Fitting a minibinder to a putative pterin-4-alpha-carbinolamine dehydratase

A surface that mixes hydrophobic and acidic side chains beside an exposed β-strand poses an awkward chemical problem. A partner must cover the nonpolar groups, accommodate the charges and satisfy any backbone it shields from water. The target here, a putative pterin-4-alpha-carbinolamine dehydratase from Actinomycetes, presented such a surface to a 72-residue minibinder. All structures and outcomes described here were predicted by computation, and none was measured.

Target sequence: MDLLDDSEVRRRLGETPQWRREGDEIRRTVTAPDFPTAIRIVDEIAVEAEKLNHHPDIDIRWRTLHLTLSTHDAGGLTEMDFTLAARIDEIAASHGG

Starting binder sequence: SREARLAYALFLRLLRRIYAAHRKYGGRLSARLAREDGRYVLSAEFEPKNPDAEAEYASLRKYRTIYLRRFR

In the starting model, the binder's first helix lay across the target's helical residues from F35 to E50, while its first strand paired with the target strand running from D57 to R61. Each design was made from the current lead, the best design so far, and compared with it. All mutations were in the binder, and target residues are identified as such.

The first design was F11→Y + R16→K + L29→A. F11 had packed against target V42 and I58, R16 had formed a salt bridge with target D43, and L29 had rested on target F35 and W62. Predicted affinity was essentially unchanged, and the starting design remained the lead. Y11 added a hydrogen bond to the backbone of target I58, while K16 lost the salt bridge and A29 kept only a backbone bond to target W62. These changes may have offset one another.

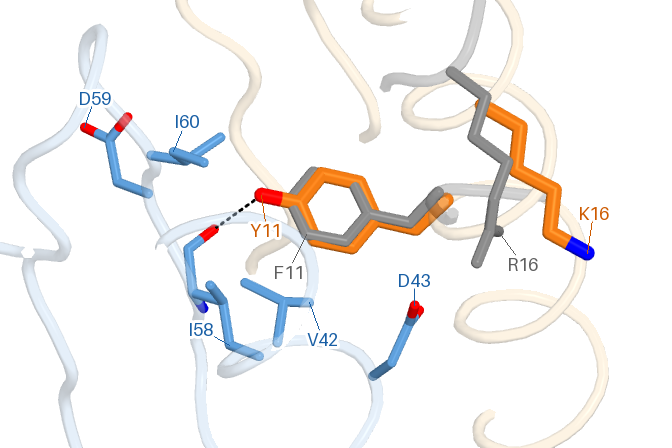
F11→Y and R16→K near target V42, D43 and I58, with old side chains in gray, new ones in orange and target residues in blue. The close-ups each come from a single predicted structure, whose polar contacts are dashed; the text goes by what most predictions agree on, which may be fewer bonds.

Next came L15→W + H22→F + S30→A, replacing residues that touched, respectively, target I39 and V42, target W62, and target R61. The result was a large predicted loss, with no reliable model of the complex. Tryptophan may have been too bulky for the leucine's place, although any of the mutations could have been responsible.

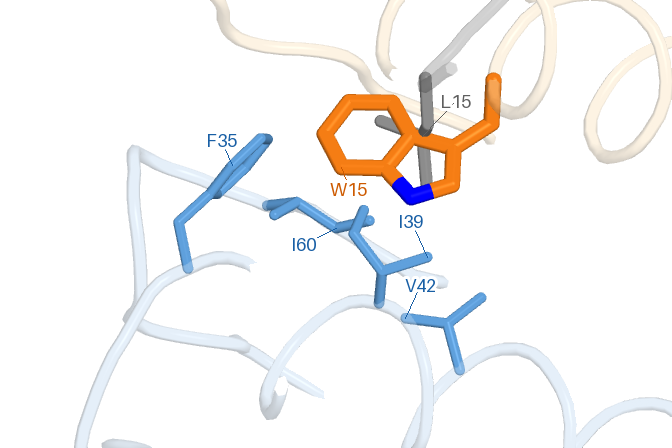
L15→W beside target F35, I39, V42 and I60.

S30→Q + A31→Y altered the pairing strand, where S30 lay against target R61 and the backbone of A31 bonded to target I60. This design was predicted to bind far more weakly, and its placement on the target was uncertain. A large ring replacing a methyl group might have kept the strands from closing together.

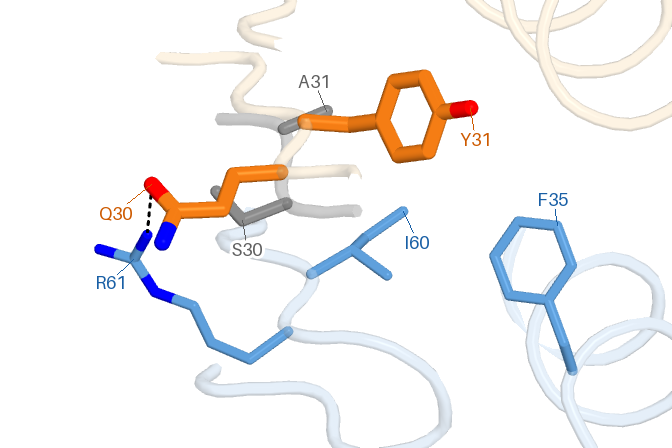
A31→Y and S30→Q near target F35, I60 and R61.

In A4→L + R5→Y, the alanine had touched target H55 and the arginine had formed a salt bridge with target E50. Predicted affinity decreased. L4 still met the histidine, but Y5 only grazed the glutamate, so the missing charge pair was a plausible cause.

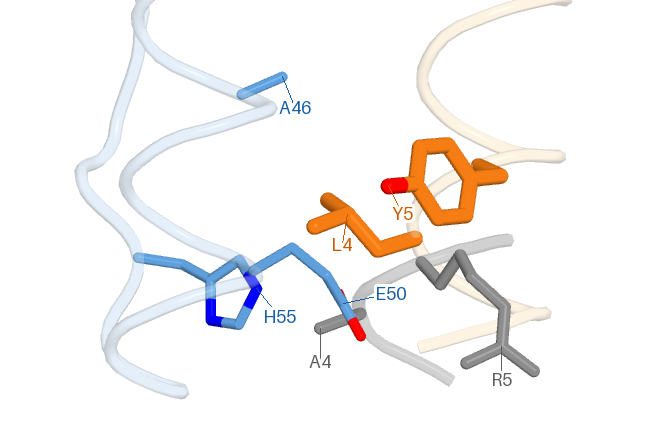
A4→L and R5→Y near target A46, E50 and H55.

F11→Y + L15→F + S30→V + Y40→F changed both helix residues that packed on target V42, the serine beside target R61, and a tyrosine with no lasting target contact. Binding was predicted to be much weaker, and no dependable arrangement emerged. Since Y11 had been tolerated earlier, suspicion fell on an aromatic ring at position 15 or on replacing S30, both features of the second design as well.

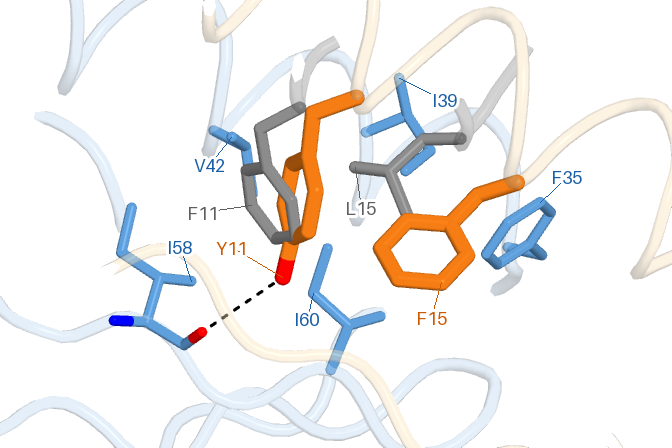
L15→F and F11→Y facing target I39, V42, I58 and I60.

The sixth design was L12→R + E45→S + P48→A. Of these residues only L12 had contacted the target, at V42 and D43. Predicted affinity held steady, and the lead was retained. R12 formed a salt bridge with target D43 but gave up target V42, apparently an even trade.

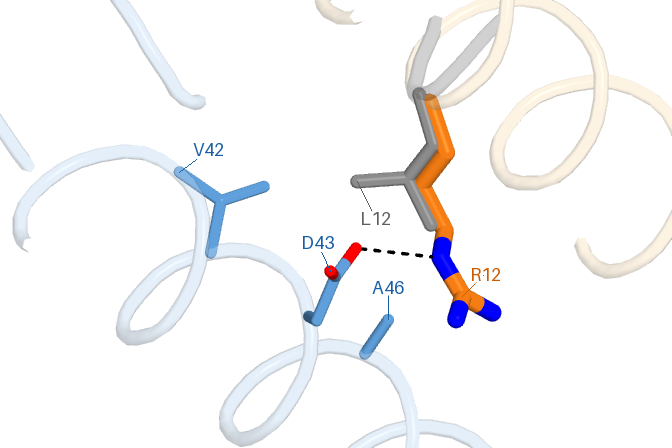
L12→R beside target V42, D43 and A46.

A4→L + L12→R combined the same replacement of L12 with a larger residue against target H55. This brought a predicted loss. R12 again paired with target D43 and L4 still touched target H55, but the backbone hydrogen bond from binder S1 to target N53 disappeared. Leucine at position 4 had now featured in two losses, suggesting that it crowded this end of the helix.

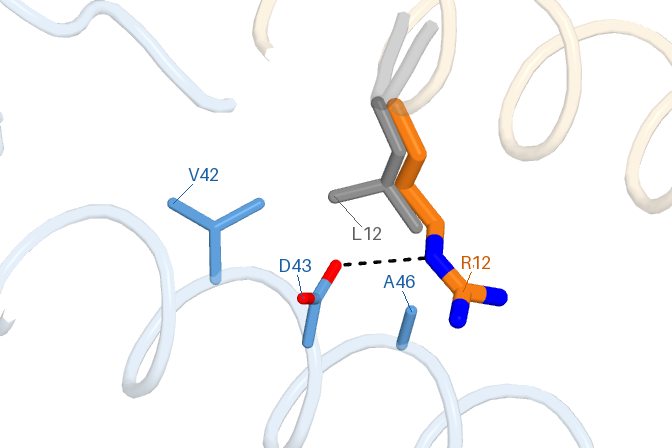
L12→R with target V42, D43 and A46.

R5→E + L29→E + S30→T replaced the salt-bridge partner of target E50, the leucine on target F35 and W62, and the serine on target R61. The design was predicted to bind more weakly. E5 put a negative charge near target E50, and E29 lost the aromatic packing, although T30 preserved its contact and binder I18 reached target F35. Repulsion and poorer hydrophobic cover probably both contributed.

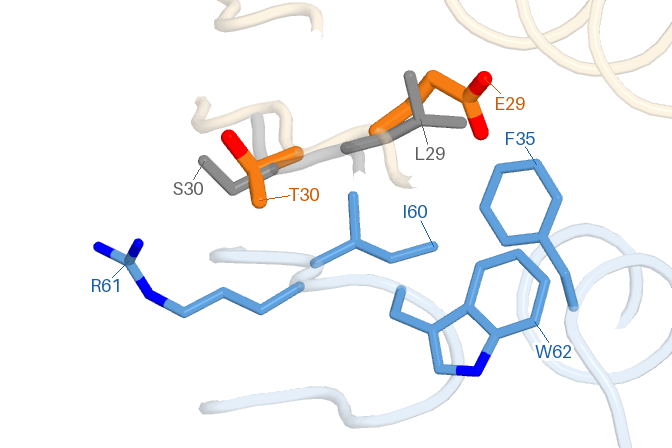
L29→E and S30→T near target F35, R61 and W62.

L12→R + H22→I again removed the leucine from target V42 and D43, this time along with the histidine on target W62. Predicted affinity increased, and this design became the lead. R12 paired with target D43 and packed on target A46, while I22 touched both target F35 and W62. Binder L29 stopped packing on target W62, as did S30 on target R61. Because R12 had brought no gain earlier, the nonpolar isoleucine against the aromatic rings was the likelier contributor.

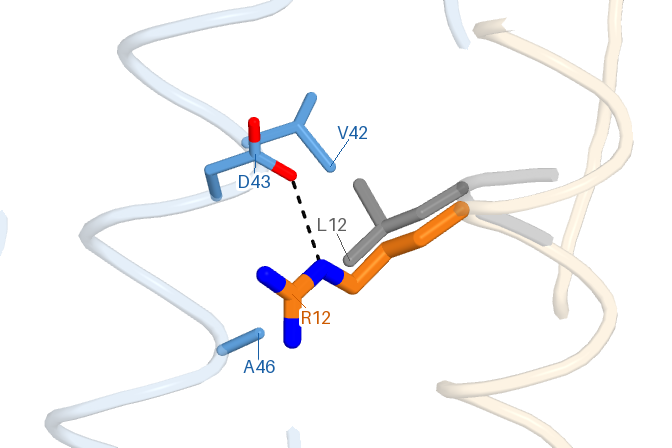
L12→R alongside target V42, D43 and A46.

Y19→A + I22→E + L29→P + L33→I followed. Y19, I22 and L29 had all touched target F35, with Y19 also on target P36 and I22 on target W62, while L33 had bonded to target I58 through its backbone. The combination gave a predicted gain and was carried forward. P29 kept its packing and its backbone bond to target W62, and I33 added side-chain contact with target I58. E22 stayed on target F35, which A19 scarcely reached. Elsewhere, binder L15 gained target I60 and I18 gained target F35, while Y8 and F11 lost some packing. Proline may have stiffened the loop and β-branched isoleucine may have favored the strand, but neither was tested alone.

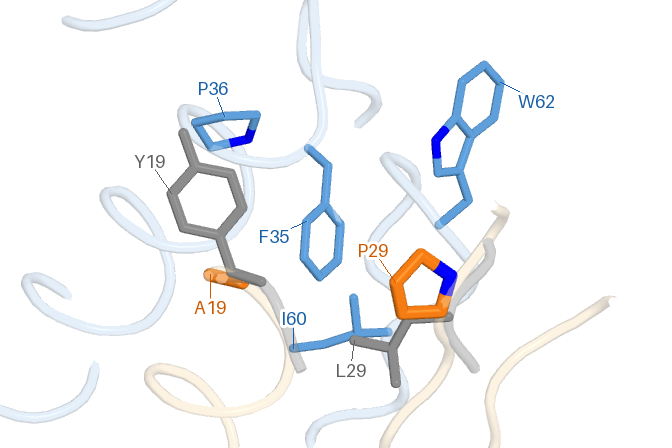
L29→P and Y19→A near target F35, P36 and W62.

The single mutation I18→L reshaped a helix residue lying against target F35. The design was predicted to bind more tightly and took over as lead. L18 kept that contact, while binder Y8 regained target A46 and I58, and F11 regained target V42. Leucine generally suits helices better than isoleucine does, and it may have let the whole helix settle more closely.

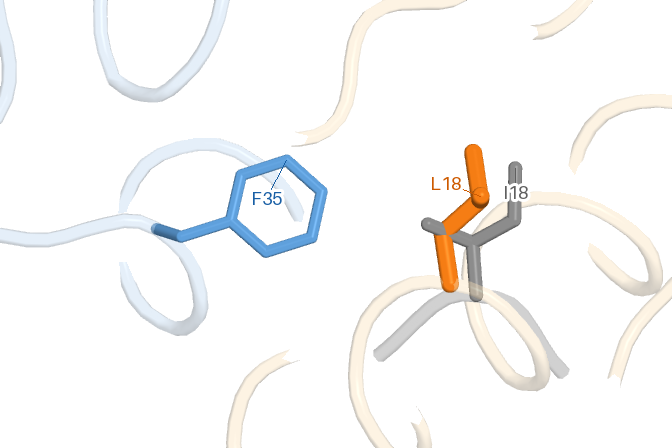
I18→L against target F35.

A4→D + L15→M + L18→I + R35→M changed the residues on target H55, on target I39 and V42, and on target F35, plus an arginine that touched target H72 and, in this lead, paired with target D73. Predicted affinity fell sharply. M15 traded target V42 for I60, M35 could not form the salt bridge, and binder R5 lost its bridge to target E50. Undoing the favorable L18 probably added to the cost, as might placing D4 near an acidic surface.

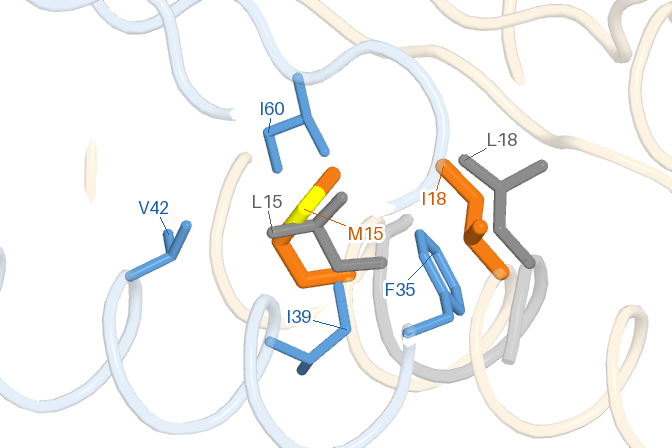
L15→M and L18→I near target F35, I39, V42 and I60.

In E3→A + A31→G + I33→L + R64→N, only A31 and I33 had engaged the target, along its strand at I60 and I58. Weaker binding was predicted. The backbone bonds survived and binder P29 gained packing on target W62, but L33 lacked the side-chain contact with target I58. That loss, together with the flexibility of glycine, may have loosened the pairing.

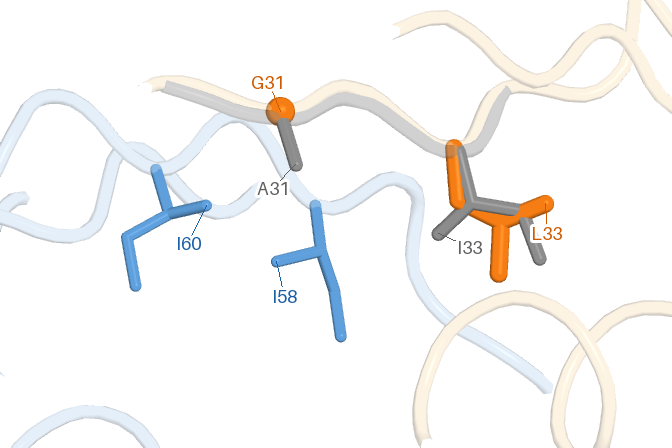
A31→G and I33→L opposite target I58 and I60.

L42→V shortened a residue in the binder's second strand that had no persistent contact with the target. Predicted affinity barely moved, and the mutation was not kept. The valine likewise stayed out of the interface.

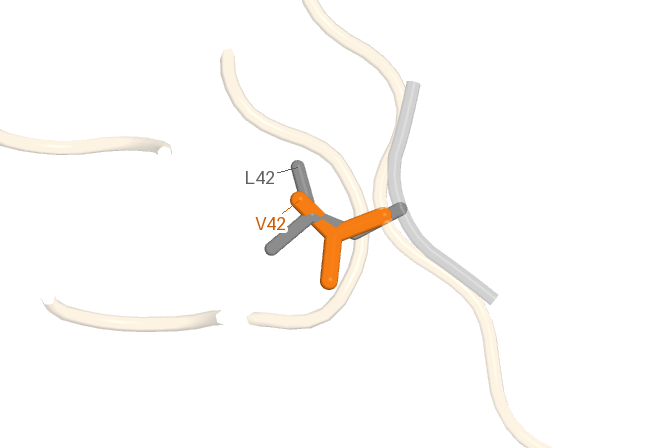
L42→V, with no target residue close enough to be drawn.

Y8→Q + E22→D replaced a tyrosine that packed on target A46, H55 and I58 and hydrogen-bonded to the backbone of target P56, along with the glutamate on target F35. A large predicted loss followed. Q8 retained only target H55, and the shorter D22 hardly reached target F35. Removing the broadly packed ring was probably the greater cost.

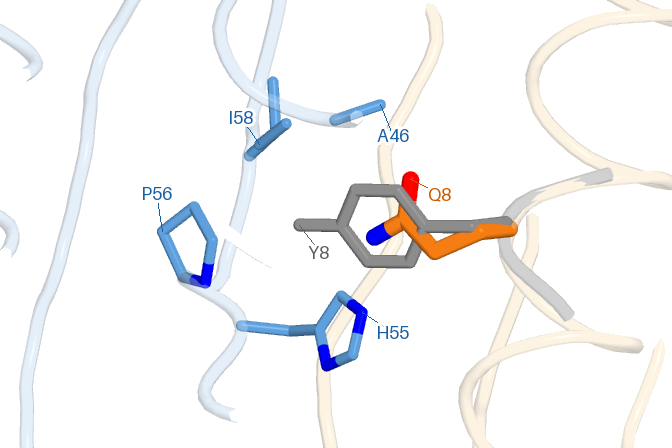
Y8→Q among target A46, H55, P56 and I58.

A21→L + A44→I + N50→S involved binder residues that made no sustained target contact. Predicted affinity increased, making this the new lead. The replacements did not engage the target either, so the contacts offered no explanation. Better packing within the binder was one possibility.

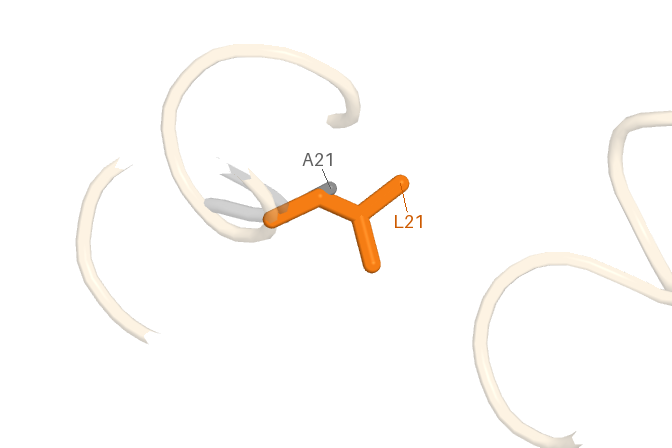
A21→L, with no target residue near enough to show.

L42→V, still away from the interface, was then tried in this new background. Predicted binding was again about the same, and leucine stayed. The valine made no target contact, and the binder appeared to tolerate either size.

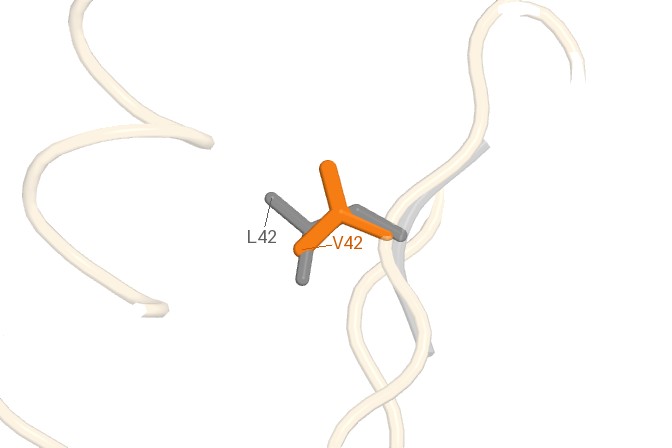
L42→V in the binder, with no target residue within drawing range.

R28→K exchanged a loop residue that lay against target W62. There was no appreciable predicted change, and the lead stood. Lysine preserved the contact, suggesting that either long, positively charged side chain could serve beside the indole ring.

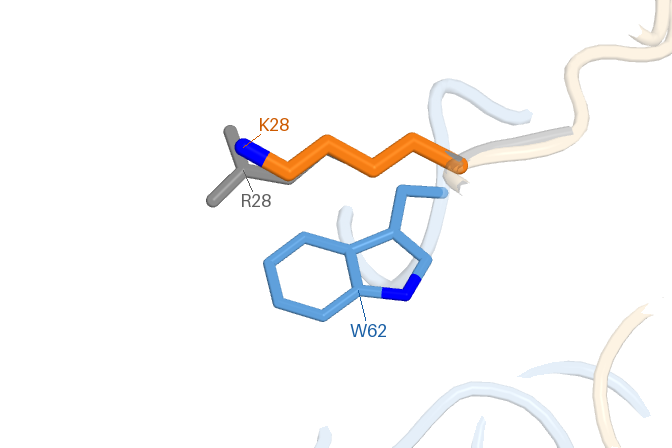
R28→K beside target W62.

Y8→W enlarged the ring that sat among target A46, H55 and I58 and bonded to target P56. The design was predicted to bind about as tightly as the lead and was not adopted. W8 packed on all these residues but lost the hydrogen bond, and binder F11 lost contact with target V42 and I58. The larger ring seemed to gain surface at its neighbor's expense.

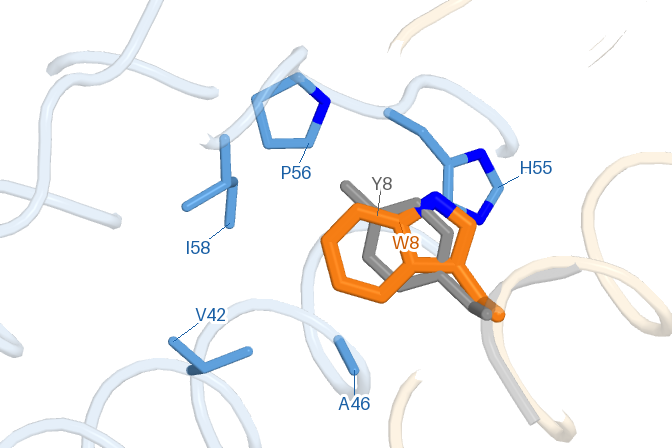
Y8→W near target V42, A46, H55, P56 and I58.

The best design overall was therefore the sixteenth, which carried L12→R + I18→L + Y19→A + A21→L + H22→E + L29→P + L33→I + A44→I + N50→S relative to the start. It was predicted to bind far more tightly than the starting design, with a confidently modelled interface.

Final binder sequence: SREARLAYALFRRLLRRLAALERKYGGRPSARIAREDGRYVLSIEFEPKSPDAEAEYASLRKYRTIYLRRFR

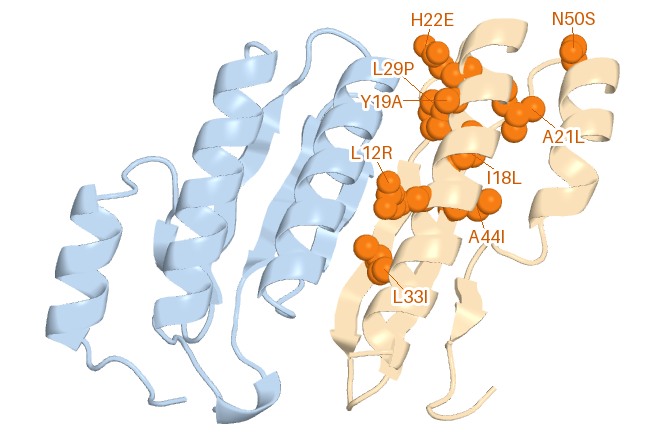
The final complex, with the target in pale blue, the binder in pale orange and side chains that differ from the start as orange spheres.

For this target, the predictions favored a helix with well-fitted hydrophobic residues: an aromatic ring at binder position 8 against target A46, H55 and I58, and F11 and L15 over the patch formed by target I39, V42, I58 and I60. Leucine outperformed isoleucine at binder position 18, covering target F35 together with P29. Binder R5 and R12 complemented target E50 and D43. Alongside the helix, the best models kept backbone pairing from binder P29, A31 and I33 to target W62, I60 and I58, with binder R35 bonding to target D57.

The predictions disfavored designs that removed the ring at binder position 8, lost the positive charge at 5, enlarged A4, or replaced L15, S30 or A31. Those warnings came from combined mutations, so each was less certain than the isolated preference for L18.